# Reading a Nanobody Interface on an HdeA/HdeB Family Protein

Target, a bacterial HdeA/HdeB family protein: MKSKILTGLLLAAISLPAYTATVRMMGAGNVTCKEWTQLRTSMEYFSVGNWVLGFLSSTAWNTGKDILSAKKADTLFGAVDEFCSKETDQSIADAAVELADQLLDKASTQ

Starting nanobody, numbered sequentially along the chain: QVQLQESGGGLVQAGGSLRLSCKASGITLSDYPTTWYRQAPGKERELVALIYSSGFTYTVDSVKGRFTISRDNVQNTVYLEMNNLKPEDTAVYYCNAQDLDTPDQYWGQGTQVTVSS

In silico complex, binder last:
Amino acid sequence: MKSKILTGLLLAAISLPAYTATVRMMGAGNVTCKEWTQLRTSMEYFSVGNWVLGFLSSTAWNTGKDILSAKKADTLFGAVDEFCSKETDQSIADAAVELADQLLDKASTQ
Amino acid sequence: QVQLQESGGGLVQAGGSLRLSCKASGITLSDYPTTWYRQAPGKERELVALIYSSGFTYTVDSVKGRFTISRDNVQNTVYLEMNNLKPEDTAVYYCNAQDLDTPDQYWGQGTQVTVSS
């Protein structure tokens, strides 16, 4: 049967958004990147920062990959700073998802 | 053993400039929020400027535009460039690194800055 042409068309039709937010995020994860940057300058970021650390800890626990080994909290917050400098209207949850994906990707290449 | 060592203080005339250094051993400063504080006689210690791991900085309004914090990761040193110094800047300046994973803070012994009229 020569239906391999249809298989090629199906692959071309697949356009998956990498990480569209389809789940509810609760609490400080809904803080915007603009607000995060303001909280960093006023030194009032700890509640939001701890939300990020909790998200990443859950990622490590759920995947069984120790992605936080040898990481310092302010280095992780620094990655959020960098994301938020580019994406001021996105949420801290968006930053945490991106950072989790990056940390998981590095763990799989090691 | 963690140690922070400030240097670069001294006596300077109003309008002058100084560069303070905070050299660390036992920790890597780029992993911590690093802060300059100052304390004038009879006053509470106050934050002057900080630098985060990311390189983002904050400077209090009273010294904004005159003081700049920076970090040299190779030298493991944080600097405070102080320009257009005023007599009210006279204080002992302290370097601090805050470990956000534990309750630990690391302090230097301070360096005196004296600005004469």

The structures and the effects described here come from a structure prediction model; nobody has measured binding.

## CDR3 and CDR1

Is the interaction with the target likely to be reinforced by Q98S/L100D/P103Q, three replacements in the binder's CDR3?

Result: Yes, likely reinforced, and by a wide margin in the predictions. This candidate becomes the parent sequence. In the starting design, the binder's L100 packs against the target's Y45, F46, D74 and F77, while Q98 and P103 have no steady contact. After the change, D100 still packs on target residues Y45, F46 and F77 and adds a hydrogen bond to Y45, although it sits close to the like-charged D74. Q103 now packs on the target's F46, and S98 only grazes M43. The binder's D99 loses its salt bridge with the target's K72. A polar partner for Y45 may be part of the gain, but the three replacements arrive together and cannot be credited separately.

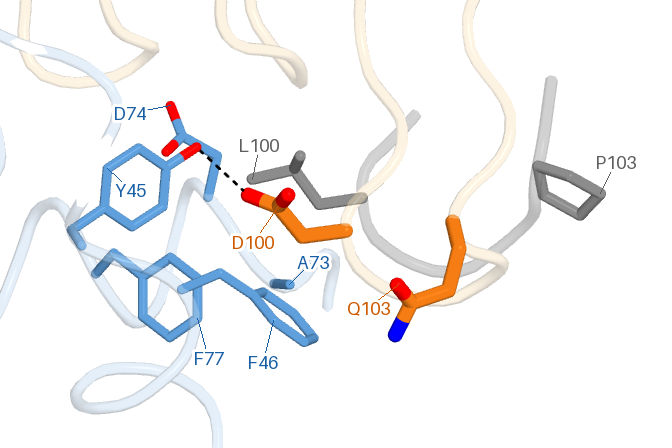
L100D and P103Q near target residues Y45, F46, A73, D74 and F77, with the old side chains in gray, the new ones in orange and the target in blue. These views use one predicted model apiece and draw its polar contacts as dashes; the discussion ignores those that don't recur across predictions.

Is the P33L variant, changed in the binder's CDR1, a weaker or stronger partner for the target?

Result: Weaker, it appears, with a large predicted loss. The parent sequence keeps P33. Both the old proline and the new leucine pack on the target's D74, so the local contact survives, but the binder shifts as a whole. Its Y37 gains a hydrogen bond to the backbone of the target's R40 and packs on T41 and M43. In exchange, D31 leaves the target's K72, and both T35 and L50 leave M43. Leucine is larger than proline, which may be enough to disturb the fit here.

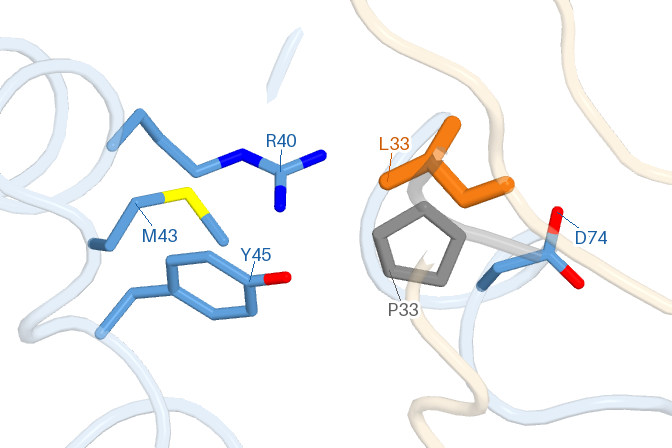
P33L near target residues R40, M43, Y45 and D74.

Any binding penalty from Y32H, next door in CDR1?

Result: None is predicted; it's a bonus, and a clear one. H32 joins the parent sequence. The replaced tyrosine makes only slight contact with the target's K72 and D74, and the histidine only slight contact with D74. The visible gains are elsewhere: the binder's D101 now packs on the target's K72, and Q103 forms a hydrogen bond to N50. T35 gives up its contact with M43. Residue 32's own contacts do not explain the improvement; the smaller side chain may simply let the neighboring loops settle better.

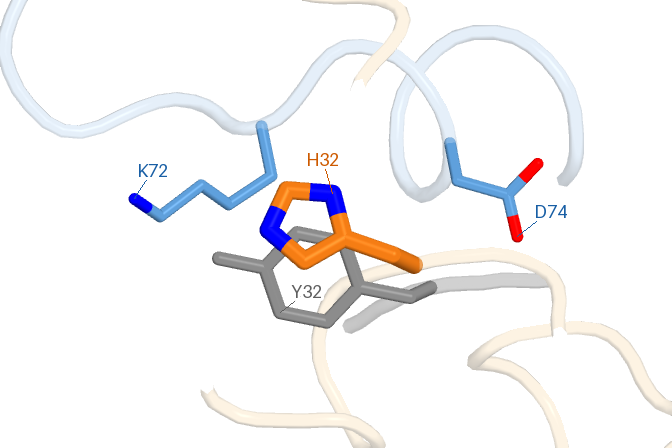
Y32H near target residues K72 and D74.

## CDR2 and its neighbors

Is the interaction with the target likely to be reinforced by L50D/S53N/D100N, two replacements in CDR2 and one in CDR3?

Result: No, likely undermined, and severely. The parent sequence is unchanged. In it, the binder's L50 packs on the target's T41 and M43. S53 packs on D74 and hydrogen-bonds to it through both backbone and side chain, and D100 bonds to Y45. The model finds no dependable placement for the candidate, so its new contacts cannot be read. One plausible cause is L50D, which puts a charge where a greasy side chain had been packing, but the trial does not separate the three.

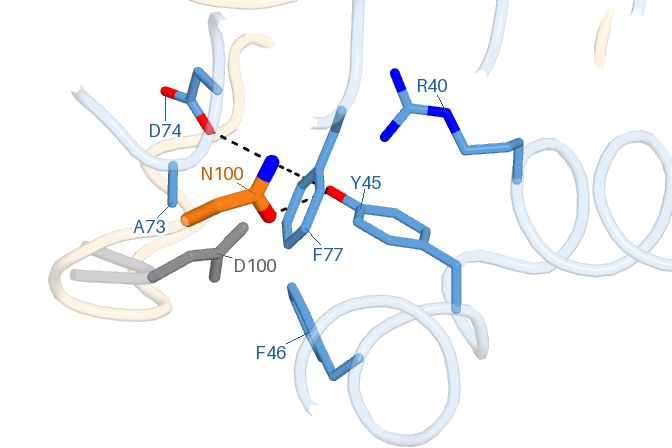
D100N near target residues R40, Y45, F46, A73, D74 and F77.

Is the Y58H variant, changed at the end of CDR2, a weaker or stronger partner for the target?

Result: Apparently neither; the prediction is about level with the parent sequence, which keeps Y58. The binder's tyrosine packs on the target's T41, and so does the histidine. Both are aromatic, and that shared character probably suffices for this single contact.

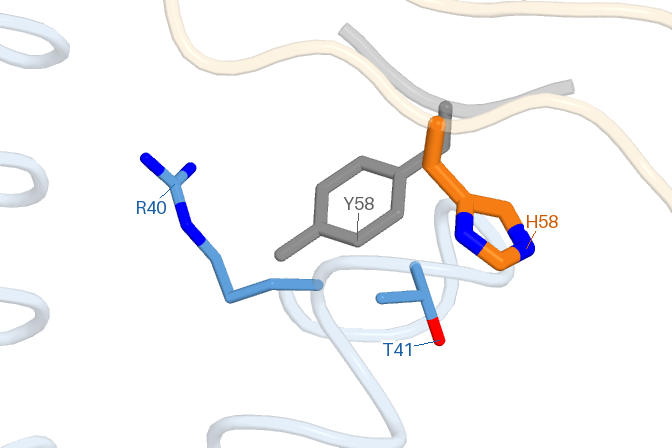
Y58H near target residues R40 and T41.

Any binding penalty from L50F/Y52E/S53F, all in CDR2?

Result: Yes, a penalty, and the model makes it a heavy one. The parent sequence stands. Its Y52 is a hub: it hydrogen-bonds to the backbone of the target's R40 and packs on R40, M43, Y45 and D74. L50 and S53 support it with their contacts to T41, M43 and D74. With all three replaced, no trustworthy pose emerges. Y52E would bring a negative charge toward the target's own acid, D74, which may contribute, though the blame remains shared.

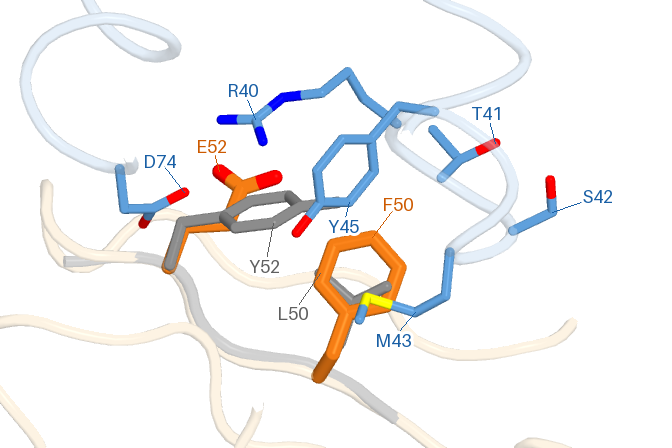
Y52E and L50F, laid onto the parent's pose, near target residues R40, T41, S42, M43, Y45 and D74.

Is the interaction with the target likely to be reinforced by H32S/P33R/D101L, two replacements in CDR1 and one in CDR3?

Result: No, likely undermined by a large margin, so nothing is carried forward. In the parent sequence, the binder's H32 just grazes the target's D74 and P33 packs on it, while D101 packs on K72 and hydrogen-bonds to the backbone of A73. The candidate's position on the target is too uncertain to interpret. Leucine at 101 has no polar group to replace that hydrogen bond, which is a likely weakness, but not one this trial isolates.

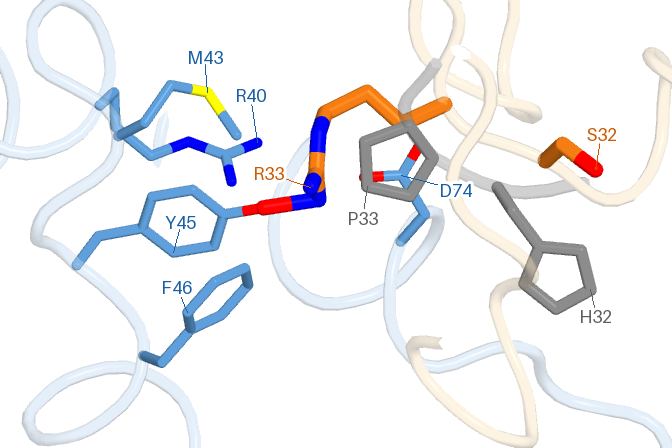
P33R and H32S near target residues R40, M43, Y45, F46 and D74.

Is the P33L/Y52W/S53R variant, spanning CDR1 and CDR2, a weaker or stronger partner for the target?

Result: Weaker, it appears, and the predicted drop is large. The parent sequence holds. All three original residues touch the target's D74, and Y52 also reaches R40, M43 and Y45. No reliable arrangement is predicted for the candidate. P33L alone already looked harmful in the earlier parent, so it may well contribute here; the shares of Y52W and S53R stay unknown.

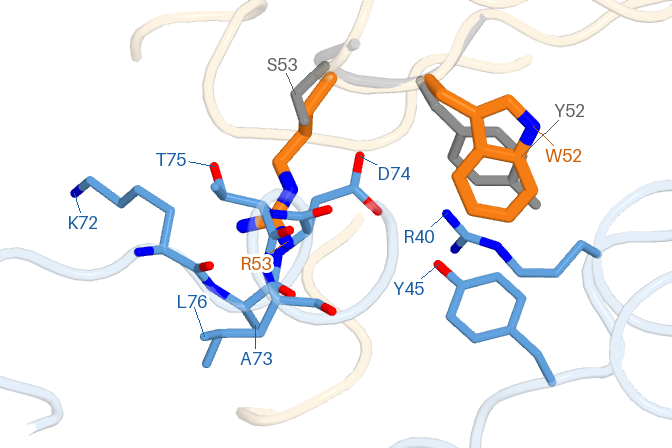
Y52W and S53R, laid onto the parent's pose, near target residues R40, Y45, K72, A73, D74, T75 and L76.

## CDR3

Any binding penalty from D101N, a single replacement in CDR3?

Result: Yes, a penalty, predicted to be large. D101 stays in the parent sequence. The aspartate packs on the target's K72 and hydrogen-bonds to the backbone of A73; the asparagine merely brushes L53 and A73. The binder's Q103 also loses its hydrogen bond to the target's N50, while D100 moves into contact with D74. The two side chains are nearly the same size, so the missing negative charge beside the lysine is the likeliest reason.

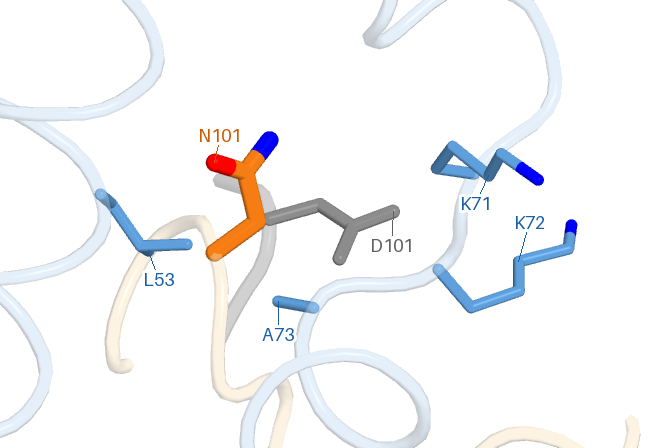
D101N near target residues L53, K71, K72 and A73.

Is the interaction with the target likely to be reinforced by Y58L/S98D/Q103S, one replacement in CDR2 and two in CDR3?

Result: No, likely undermined, and badly. The parent sequence remains. The candidate adopts a different pose with contacts of its own: L58 packs on the target's T41 and D81, D98 packs on T75 and hydrogen-bonds to it, and S103 hydrogen-bonds to K71. Q103's bond to N50 is gone. New local contacts evidently do not guarantee a better predicted interface, and the contacts do not show which replacement moves the binder.

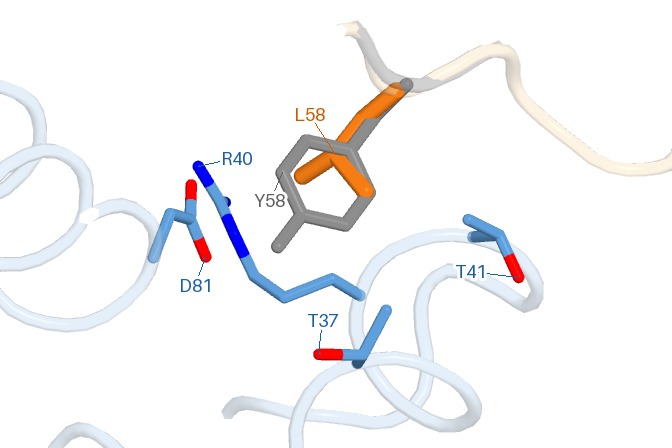
Y58L near target residues T37, R40, T41 and D81, with the old binder laid onto the new pose.

Is the Y52L/D101H/Q103R variant, changed in CDR2 and CDR3, a weaker or stronger partner for the target?

Result: Weaker, it appears, by a wide predicted margin. The parent sequence is kept. The candidate alters three residues that hydrogen-bond to the target: Y52 to the backbone of R40, D101 to the backbone of A73, and Q103 to N50. The model cannot place the result with any assurance. Leucine cannot replace tyrosine's hydrogen bond, a probable part of the loss, but the effects are not separable.

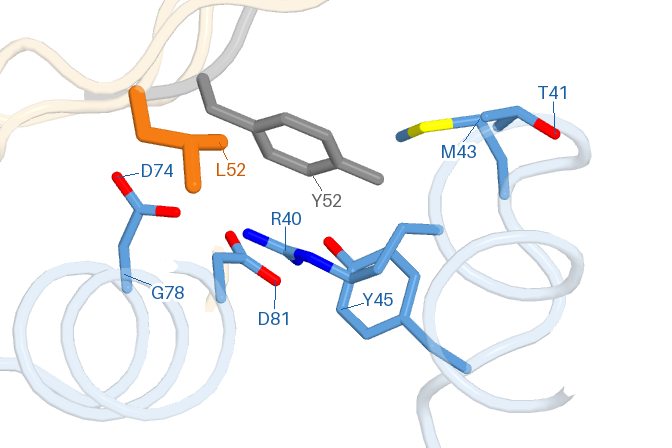
Y52L near target residues R40, T41, M43, Y45, D74, G78 and D81.

Any binding penalty from D100L, which restores the starting design's residue at this CDR3 position?

Result: Yes, a penalty, and a large one by prediction. D100 stays. This comparison is unusually clean: leucine keeps the packing on the target's Y45, F46 and F77 and even removes the like charge near D74, yet the candidate falls far behind. What disappears is the hydrogen bond to Y45. That polar contact therefore probably matters more than the extra greasy surface.

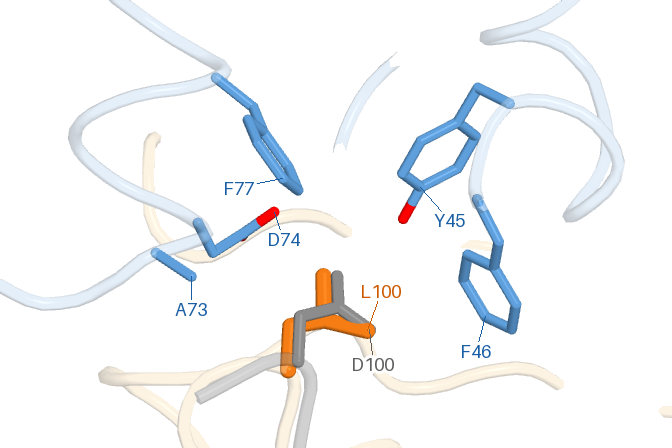
D100L near target residues Y45, F46, A73, D74 and F77.

## Across the loops

Is the interaction with the target likely to be reinforced by S53K/Y58L/D100R, two replacements in CDR2 and one in CDR3?

Result: No, likely undermined, with a large predicted loss and no change to the parent sequence. There, S53 bonds to the target's D74, Y58 packs on T41 and D100 bonds to Y45. Two new positive charges might be expected to suit D74, but no convincing pose appears. Arginine and lysine are also much bulkier than the residues they replace, which may be the problem; the trial cannot say which replacement matters most.

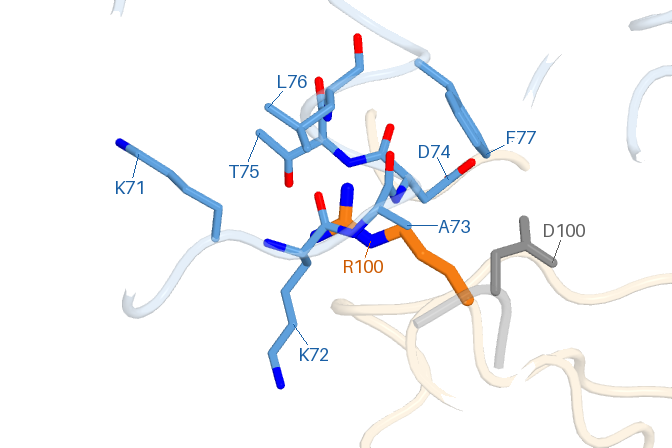
D100R, laid onto the parent's pose, near target residues K71, K72, A73, D74, T75, L76 and F77.

Is the Y58N/D100G/D101Y variant, changed in CDR2 and CDR3, a weaker or stronger partner for the target?

Result: Weaker, it appears, and the model puts the gap at large. The parent sequence persists. Both CDR3 acids go at once: D100, with its bond to the target's Y45, and D101, with its contacts to K72 and A73. The candidate's pose is left unresolved. Glycine has no side chain to reach Y45, a likely handicap, though the other replacements may hurt too.

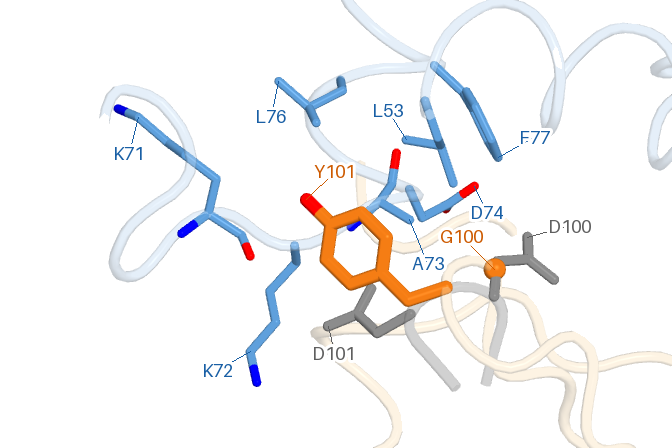
D100G and D101Y, laid onto the parent's pose, near target residues L53, K71, K72, A73, D74, L76 and F77.

Any binding penalty from Y52S/Y58M/D100G, again in CDR2 and CDR3?

Result: Yes, a penalty, expected to be large. The parent sequence is retained. The two tyrosines cover the target's R40, T41, M43, Y45 and D74 between them, and D100 adds Y45, F46 and F77. The model offers no settled interface for the candidate. Serine is far smaller than tyrosine and probably leaves much of that surface uncovered, but the three effects remain entangled.

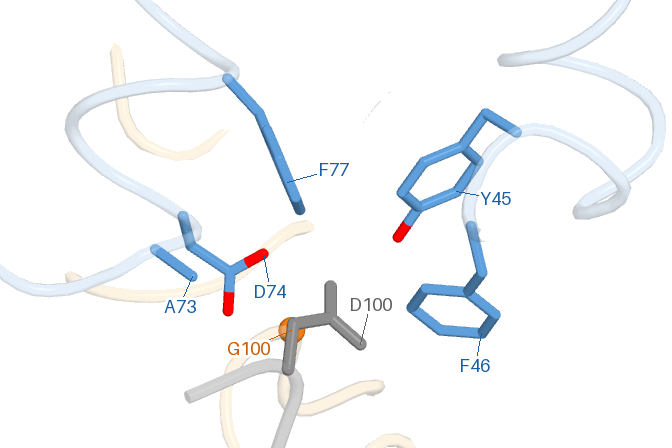
D100G near target residues Y45, F46, A73, D74 and F77.

Is the interaction with the target likely to be reinforced by H32G in CDR1?

Result: No, likely undermined, and by a lot. H32 stays. Histidine and glycine alike make only slight contact with the target's D74, so the direct contact explains nothing. The change shows at a distance: the binder's Y52 loses M43, Y45 and D74, while P33 and L47 pick up M43. Without a side chain at 32, the neighboring loops may be less well supported.

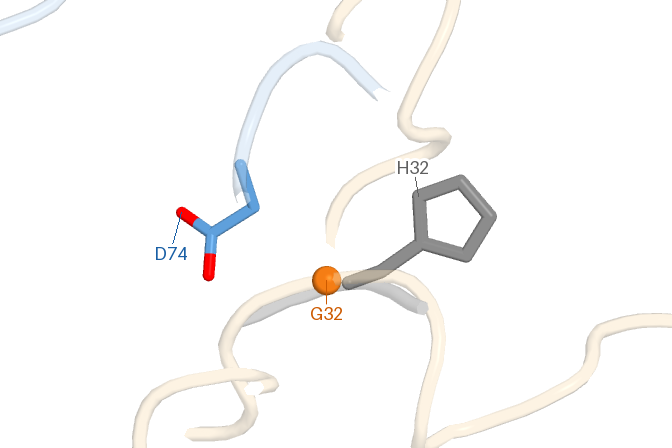
H32G near target residue D74.

Is the Y52W variant, a single CDR2 replacement, a weaker or stronger partner for the target?

Result: Weaker, it appears, with a large predicted drop. Y52 remains in the parent sequence. Tryptophan still packs on the target's R40 and gains T41, but it loses the hydrogen bond to R40's backbone and the packing on M43, Y45 and D74. P33 and L47 gain M43 and Q103 gains F46, while D100 loses F46. Being aromatic is evidently not enough; tryptophan's greater bulk probably spoils the fit.

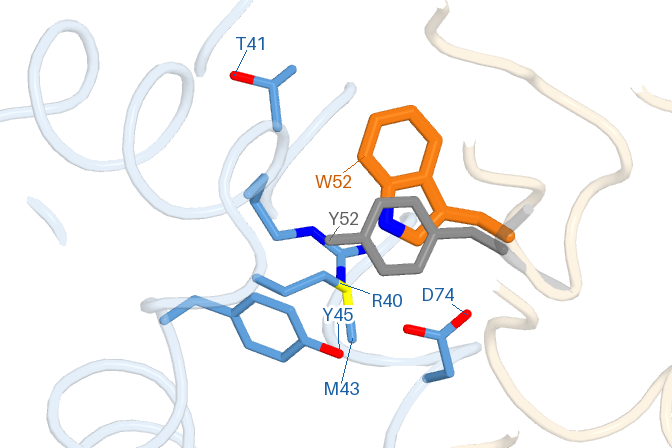
Y52W near target residues R40, T41, M43, Y45 and D74.

## The assembled interface

The best design overall is the Y32H candidate, which carries Q98S, L100D, P103Q and Y32H. It is predicted to be a far stronger partner than the starting nanobody.

Final sequence: QVQLQESGGGLVQAGGSLRLSCKASGITLSDHPTTWYRQAPGKERELVALIYSSGFTYTVDSVKGRFTISRDNVQNTVYLEMNNLKPEDTAVYYCNASDDDTQDQYWGQGTQVTVSS

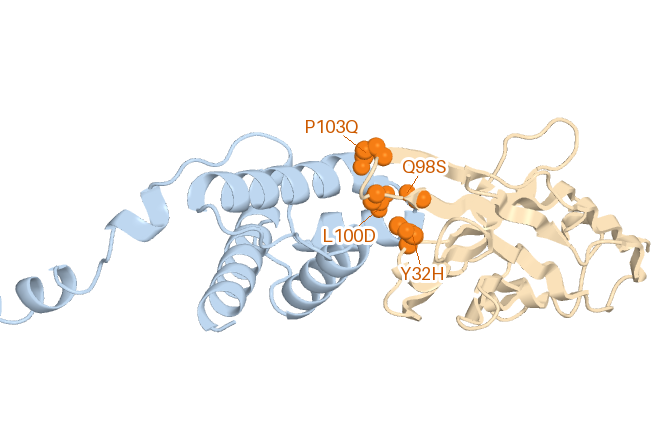
The whole final complex, with the target in pale blue, the binder in pale orange and the side chains that differ from the start as orange spheres.

## What this target wants from a binder

The predictions favor aspartate at binder position 100, where it hydrogen-bonds to the target's Y45 among the aromatic rings of Y45, F46 and F77. Leucine alone is much worse; asparagine, arginine and glycine also fail, but only in company. Position 101 likewise favors aspartate, beside the target's K72 and the backbone of A73. Even asparagine, tested alone, costs a great deal.

Position 52 favors tyrosine, which combines a hydrogen bond to R40's backbone with broad packing. Tryptophan alone does badly, and glutamate, leucine and serine fail in combinations. Position 33 favors compact proline against the target's D74; leucine alone is harmful, though it was tested before H32 was in place. At position 32, histidine beats tyrosine and glycine is poor, for reasons the direct contacts do not reveal.

Other lessons are softer. Position 58 accepts tyrosine or histidine against T41. L50, packing on T41 and M43, and S53, bonding to D74, look worth keeping, but their replacements were only tried in groups. The same caution covers S98 and Q103, even with Q103's hydrogen bond to the target's N50.

What to avoid, on these predictions, is trading a well-placed polar contact for greasy packing, enlarging side chains in the tight spots at 33 and 52, or counting new contacts as progress when the whole binder has moved.